# Varying an antibody Fv against a bacterial peptidase domain

The target is a bacterial protein containing a peptidase S24/S26A/S26B/S26C domain. Its site is a largely hydrophobic surface of strands and loops, bordered by basic residues.

Target sequence: MQVPERLAERAQFALRVRGDSMTEDQIEDGDLILIAPQASAANGEIVVALIDNEAATLKRLYHEGATVRLQPAHAALRPLRVPAAAVRLIGVVTAVLRQTRAR

Starting Fv: VH: EVQLVESGAEVKKPGSSVKVSCKASGDTFSKETTSWVRQAPGQGLEWMGGILPILDTPNYAQKFQGRVTITADESTSTAYMELSSLRSEDTAVYYCARFIDIPSPGDIDLPYMVVWGQGTTVTVSS VL: QSALTQPASVSGSLGQSVTISCTGSSSDTFALNLLSWYQQHPGKAPNLMIYDTNRASGVSNRFSGSKSGNTASLTISGLQAEDEADYYCSSLGGGITWVFGGGTKLTVL

A model of the two together, with the target as the first chain:
């Protein structure tokens, strides 16, 4: 069986996480995340998306009809709901890399 | 701040190989992708491939698959691009470029080719 | 053929504005993702000017970017002689690779 093309390591790029909006999903400030370019995502997938072609966000994505809910994984943060037309998906998170401390 | 310094110009015969180096200074070499972009005389920019050193996993443009090898040496903070089976149309300037996450209005920074090497001229002639 | 289409050349007079387009295929779901614009003077490396629709650090506010549907635009207002250069758009290509547009030569008259 072939590895799905969207999950192939050749299609991935890396981002460094900034802030704490996804800490309850074990994505911490300073982590390196791998992104597979993808035009759509299923409910609950962790995505990188552009809002209004301007603001990049790292959140879980949920479809709610004509709107999309961008859900942080942080109890103190509220979700953002935006028109589906305002969201352009960059890709989905496929891996989180964290170098453990040597001590 | 990242700076990229490439190896010197090369003159090569058809059928041979060339290996261009790109040494990084003062940076996070392991966690940022280094790409290679070439430009034939009078032509546009052409992305060849890149590597994320911490994963040691290169990506290649389809056009170059099978002829290009991109590697990284973390101990020297140096990326390499080797192009084999050279032809006259491989005469070009070869740039390395570093993807760097750029602050955005949102809560995550996105990577773009921000820092470029000075370019390495490779001439393939008989 | 490039997946991103740019006009081969544009021209404008000193002090005027020009717009350079970059069009991806409507069937390409990755077109214009991680969009960037580069300026290249002869003999020099490319220089990042615009990322998505934002100016890169140190770039004059005469440069602006926009994006709508499958088309991105770079607009240069108040043209100056030093704006004469080649301009390239770039984005993620067909899911796996990065691509450049074919480039646009800007001539300042």

HC and LC mark the binder's heavy and light chains, each numbered sequentially. All structures and outcomes here are computed, not measured. Each trial changes the parent, the best design so far.

## Trial 1: HC P to T at position 111

In what direction, if any, would P to T at HC position 111 move binding?

Result: Upward, by prediction. In CDR-H3, proline rests against target F13 and L15, and threonine keeps the L15 contact. HC D101 trades a hydrogen bond to the backbone of target R16 for a salt bridge, while HC D107 gains a hydrogen bond to target S21. Removing proline's rigid ring may let the loop settle better. This design becomes the parent.

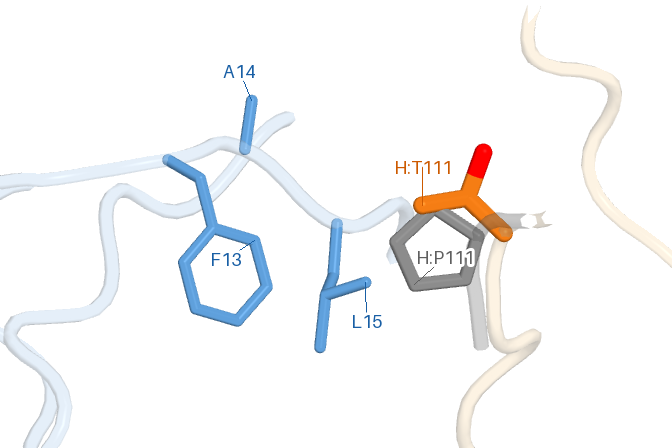
HC P to T at position 111, with the old side chain gray, the new one orange and target F13, A14 and L15 blue. Here and below, any dashes link polar atoms that lie close in one sampled model; the discussion ignores those that don't recur across predictions.

## Trial 2: HC I to V at position 108

Can I order I to V at HC position 108 without losing binding?

Result: Yes, binding is predicted to improve. This CDR-H3 residue keeps target L15, V48 and L58 but gives up V17, I33, A56 and T57. Lost contacts do not explain the gain, though the smaller valine may fit this hydrophobic pocket with less strain. The change is carried forward.

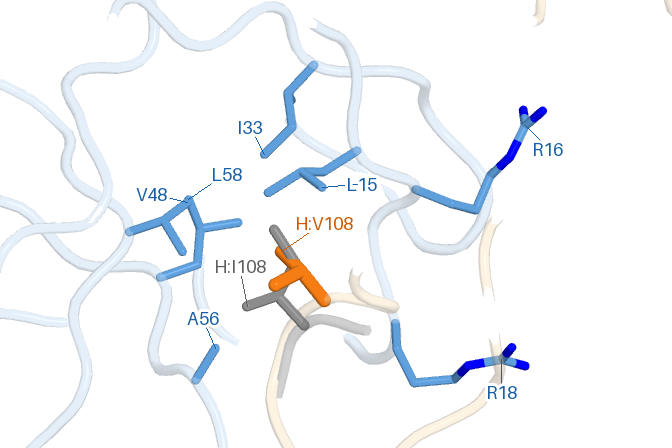
HC I to V at position 108, among target L15, I33, V48, A56 and L58.

## Trial 3: HC P to D at position 105 and T to S at position 111

Could these CDR-H3 changes together boost affinity?

Result: No, predicted binding stays level. Aspartate, like proline, only grazes target A55. Serine loses threonine's packing against target F13 and just brushes L15, suggesting that threonine's methyl group is dispensable in this pairing. The parent stays.

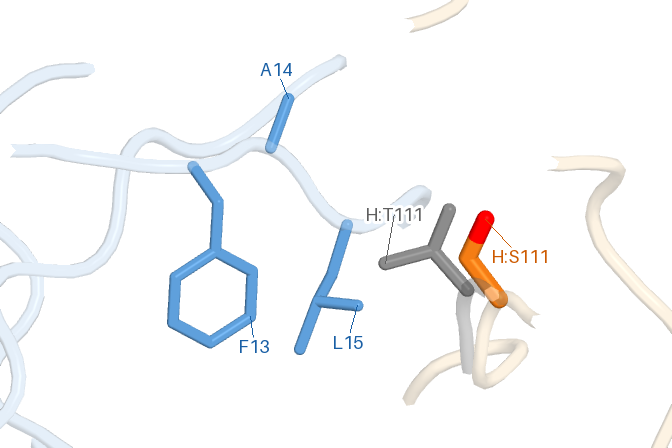
HC T to S at position 111, beside target F13, A14 and L15.

## Trial 4: HC K to Q at position 31 and LC N to Y at position 33

What happens to binding when the Fv carries both changes?

Result: Modelled binding stays about level. In CDR-H1, glutamine keeps lysine's hydrogen bond to target Q99, also bonds to R16 and touches L32. In CDR-L1, tyrosine replaces asparagine's hydrogen bonds to target R88 and the L89 backbone with packing. Gains and losses may cancel, and neither change is kept.

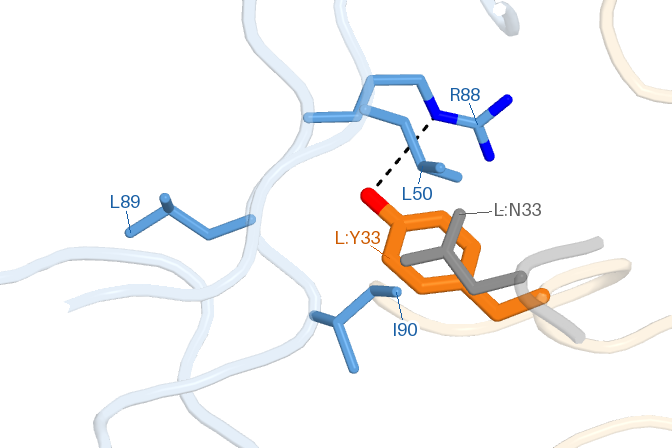
LC N to Y at position 33, near target R88, L89 and I90.

## Trial 5: LC G to E at position 94 and I to A at position 96

Which way, if any, would these CDR-L3 changes move binding?

Result: Upward, in the model. Position 94 makes no lasting contact as glycine or glutamate. Isoleucine at 96 has none in the parent either, whereas alanine nestles against target A11, Q12, F13 and P37. A smaller side chain may let the loop approach more closely, but neither change is tested alone. Both enter the parent.

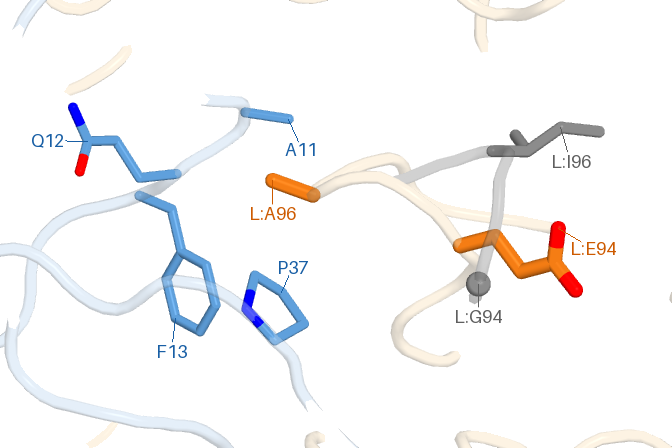
LC G to E at position 94 and I to A at position 96, with the old binder overlaid on the new pose by target A11, Q12, F13 and P37.

## Trial 6: LC T to Y at position 29

Can I order T to Y at LC position 29 without sacrificing binding?

Result: Yes, binding is expected to hold steady. In CDR-L1, threonine touches target A39. Tyrosine adds packing and hydrogen bonds with target R88 and L89, which may only repay the cost of displacing water. The parent is unchanged.

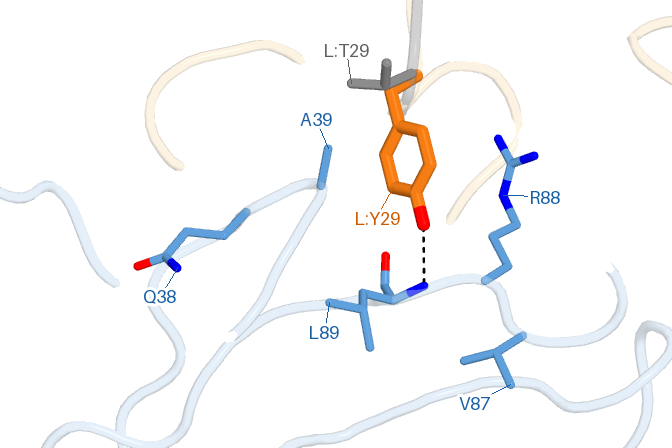
LC T to Y at position 29, near target A39, R88 and L89.

## Trial 7: HC L to Y at position 55

Could L to Y at HC position 55 strengthen binding?

Result: No, computed binding stays level. In CDR-H2, leucine lies against target V3 and L34, while tyrosine meets L34 and L97. This looks like an even exchange of hydrophobic contacts, and leucine stays.

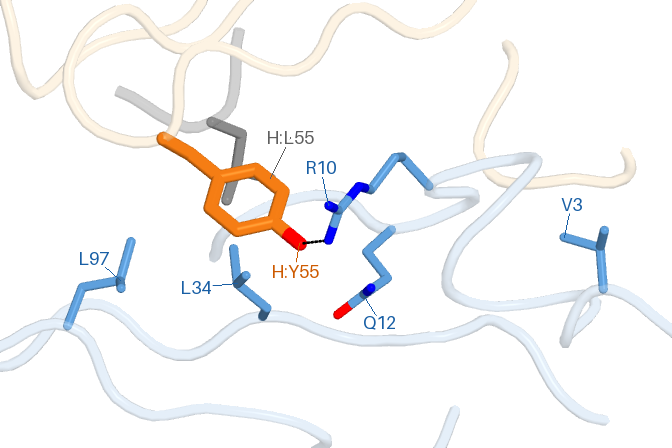
HC L to Y at position 55, near target V3, L34 and L97.

## Trial 8: LC F to Y at position 30

What happens to binding with F to Y at LC position 30?

Result: It is predicted to stay level. Either CDR-L1 ring covers target P37 and Q38. Tyrosine also reaches target A39 and I90, hydrogen bonding to the I90 backbone, but LC T29 loses its contact with A39. The shared ring may supply what is useful here. Phenylalanine stays.

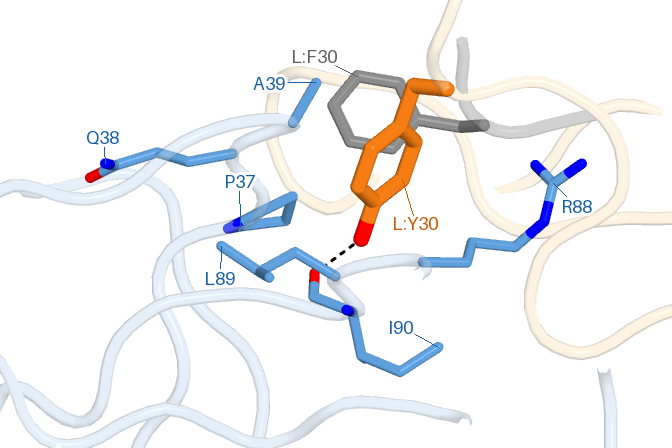
LC F to Y at position 30, beside target P37, Q38, A39 and I90.

## Trial 9: HC K to T at position 31

In what direction, if any, would K to T at HC position 31 move binding?

Result: None; predicted binding stays put. The parent's lysine only skims target R16, L32 and Q99. Threonine settles against L32, while HC L110 loses contact with target A56. The positive charge seems unnecessary, but the change is not kept.

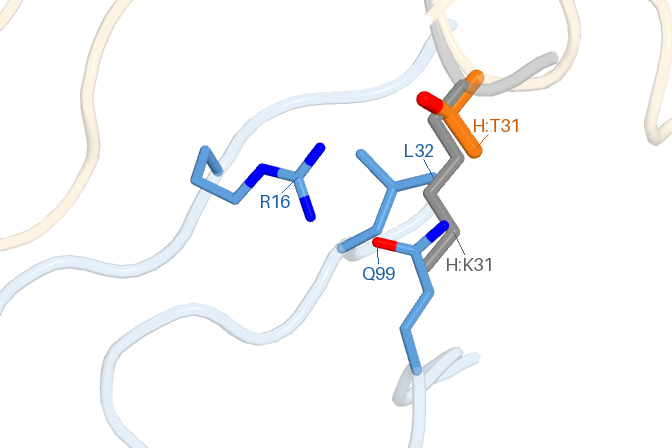
HC K to T at position 31, near target R16, L32 and Q99.

## Trial 10: HC G to S at position 106 and LC T to S at position 29

Can I order both serines without worrying about binding?

Result: Yes, modelled binding holds steady. The CDR-H3 serine presses against target A55 and A56, which glycine hardly reaches. The CDR-L1 serine keeps target A39 and hydrogen bonds to R88 through its own backbone. These additions bring no evident benefit, so the parent stands.

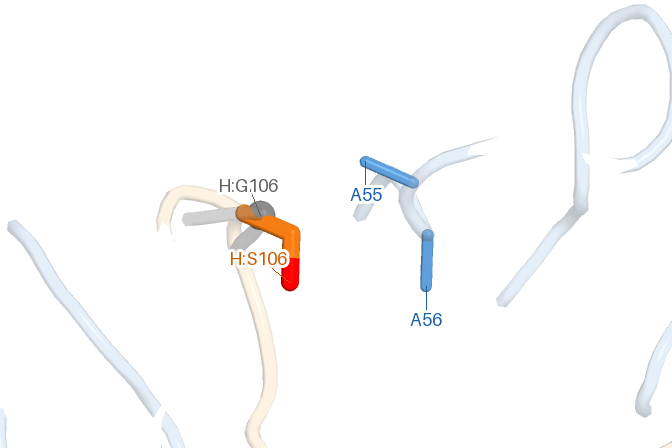
HC G to S at position 106, beside target A55 and A56.

## Trial 11: HC P to V at position 103

Could P to V at HC position 103 boost affinity?

Result: No, it is expected to stay level. This CDR-H3 proline has no stable contact, while valine leans on target R18. Packing against a flexible, charged side chain may be worth little, and removing a proline does not always help. The change is dropped.

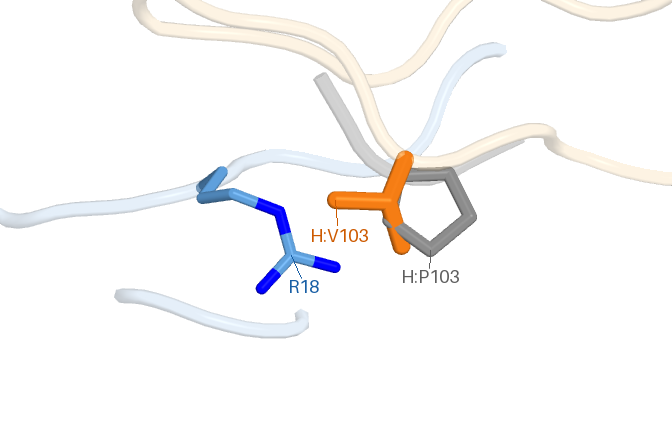
HC P to V at position 103, beside target R18.

## Trial 12: HC G to S at position 106

What happens to binding with G to S at HC position 106 alone?

Result: Computed binding stays level. Serine again firms up glycine's faint contact with target A55 and A56. The position appears to have room for a small side chain without needing one. Glycine stays.

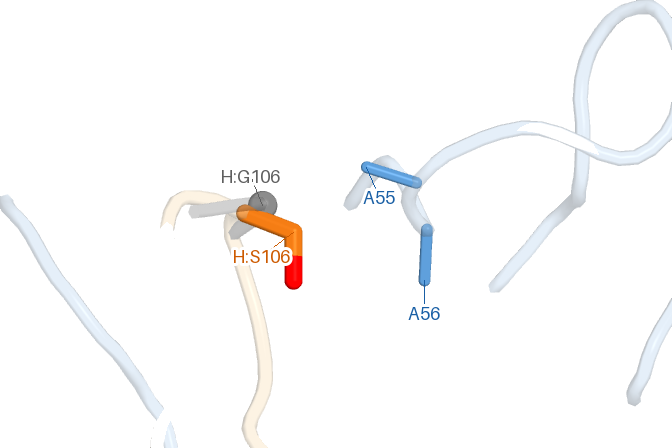
HC G to S at position 106, with target A55 and A56.

## Trial 13: HC K to R at position 31

Which way, if any, would K to R at HC position 31 move binding?

Result: Neither way, by prediction. Arginine makes fuller contact with target L32 than lysine does, but brings its positive charge near target R16. Repulsion may offset the packing. The parent keeps lysine.

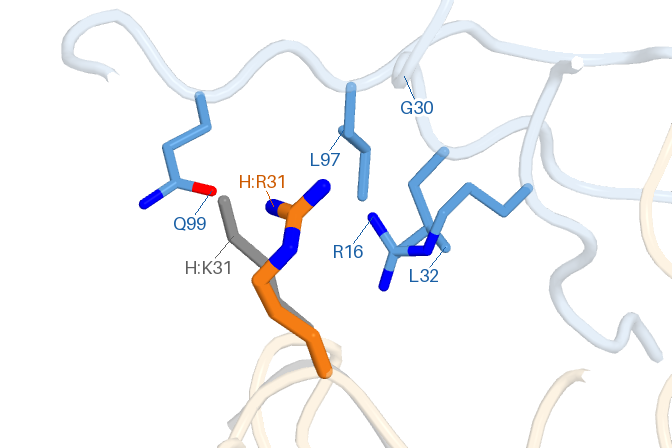
HC K to R at position 31, near target R16, L32 and Q99.

## Trial 14: HC L to S at position 55

Can I order L to S at HC position 55 without losing binding?

Result: Yes, predicted binding holds. Serine gives up leucine's contacts with target V3 and L34 and finds no steady replacement. Since tyrosine is also neutral, this patch probably contributes little. The parent is retained.

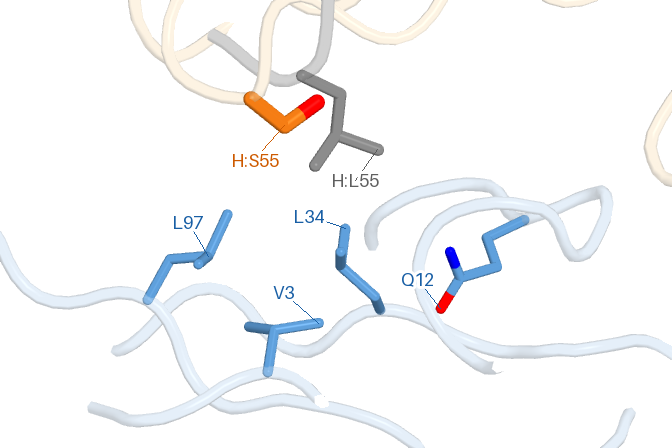
HC L to S at position 55, near target V3, L34 and L97.

## Trial 15: LC L to N at position 32

Could L to N at LC position 32 tighten binding?

Result: No, modelled binding stays level. This CDR-L1 leucine scarcely reaches target R88, and asparagine makes no lasting contact, although LC N70 gains a hydrogen bond to R88. The position seems peripheral, and leucine stays.

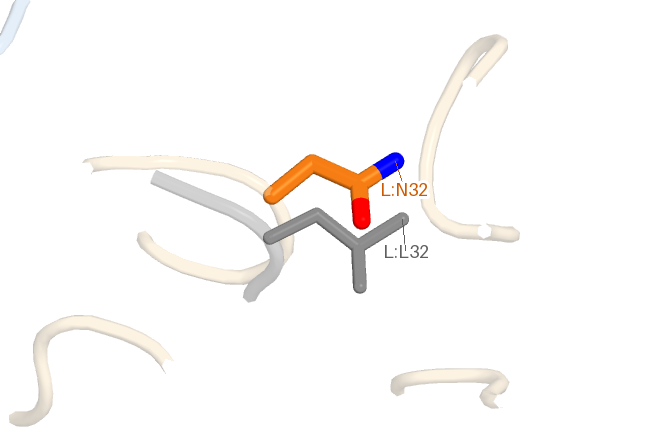
LC L to N at position 32, with no target residue near enough to draw.

## Trial 16: HC T to V at position 111

What happens to binding with T to V at HC position 111?

Result: It is expected to stay level. Valine keeps target L15 but loses F13, while LC L34 picks up target I90. Threonine's hydroxyl seems unnecessary, consistent with the earlier gain coming from proline's removal. Threonine stays.

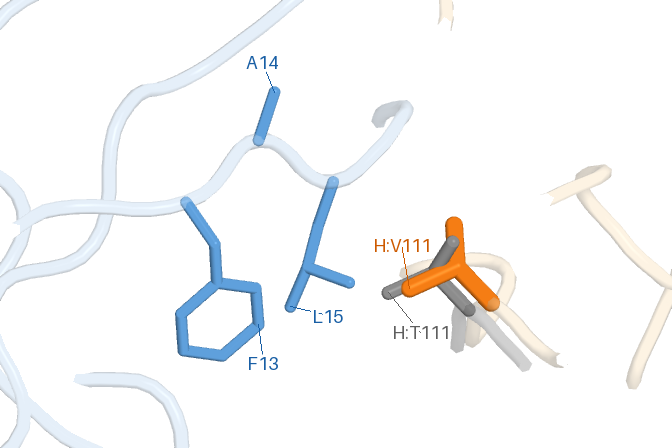
HC T to V at position 111, beside target F13, A14 and L15.

## The best design

The design from trial 5 is predicted to bind far better than the start. It carries HC I to V at position 108 and P to T at position 111, plus LC G to E at position 94 and I to A at position 96.

Final Fv: VH: EVQLVESGAEVKKPGSSVKVSCKASGDTFSKETTSWVRQAPGQGLEWMGGILPILDTPNYAQKFQGRVTITADESTSTAYMELSSLRSEDTAVYYCARFIDIPSPGDVDLTYMVVWGQGTTVTVSS VL: QSALTQPASVSGSLGQSVTISCTGSSSDTFALNLLSWYQQHPGKAPNLMIYDTNRASGVSNRFSGSKSGNTASLTISGLQAEDEADYYCSSLGEGATWVFGGGTKLTVL

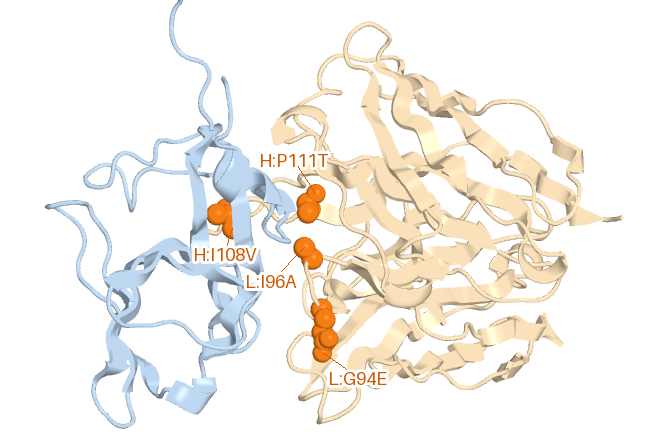
The whole final complex, with the target pale blue, the binder pale orange and side chains that differ from the start as orange spheres.

## What this target wants from a binder

The predictions favor a CDR-H3 that mixes acidic and hydrophobic side chains. HC D101, D107 and D109 form salt bridges with target R16, K59 and R18, respectively. HC V108 meets target V48 and L58, while HC L110 and T111 cover target L15. LC F30, L34, L92, A96 and W98 present a nonpolar surface to the patch around target F13 and P37, and LC N33 hydrogen bonds to target R88 and the L89 backbone. Many of these positions, including the aspartates, are never varied, so their importance is inferred from contacts.

Among the changes, the predictions favor valine at HC 108, a small residue such as threonine or valine at HC 111, and alanine at LC 96 together with glutamate at LC 94. They argue against proline at HC 111 and the bulkier isoleucine at HC 108. Extra contacts at HC 31, 103 and 106 or LC 29 and 30 bring no predicted gain, so fit against the hydrophobic strands appears to matter more than added contact around them.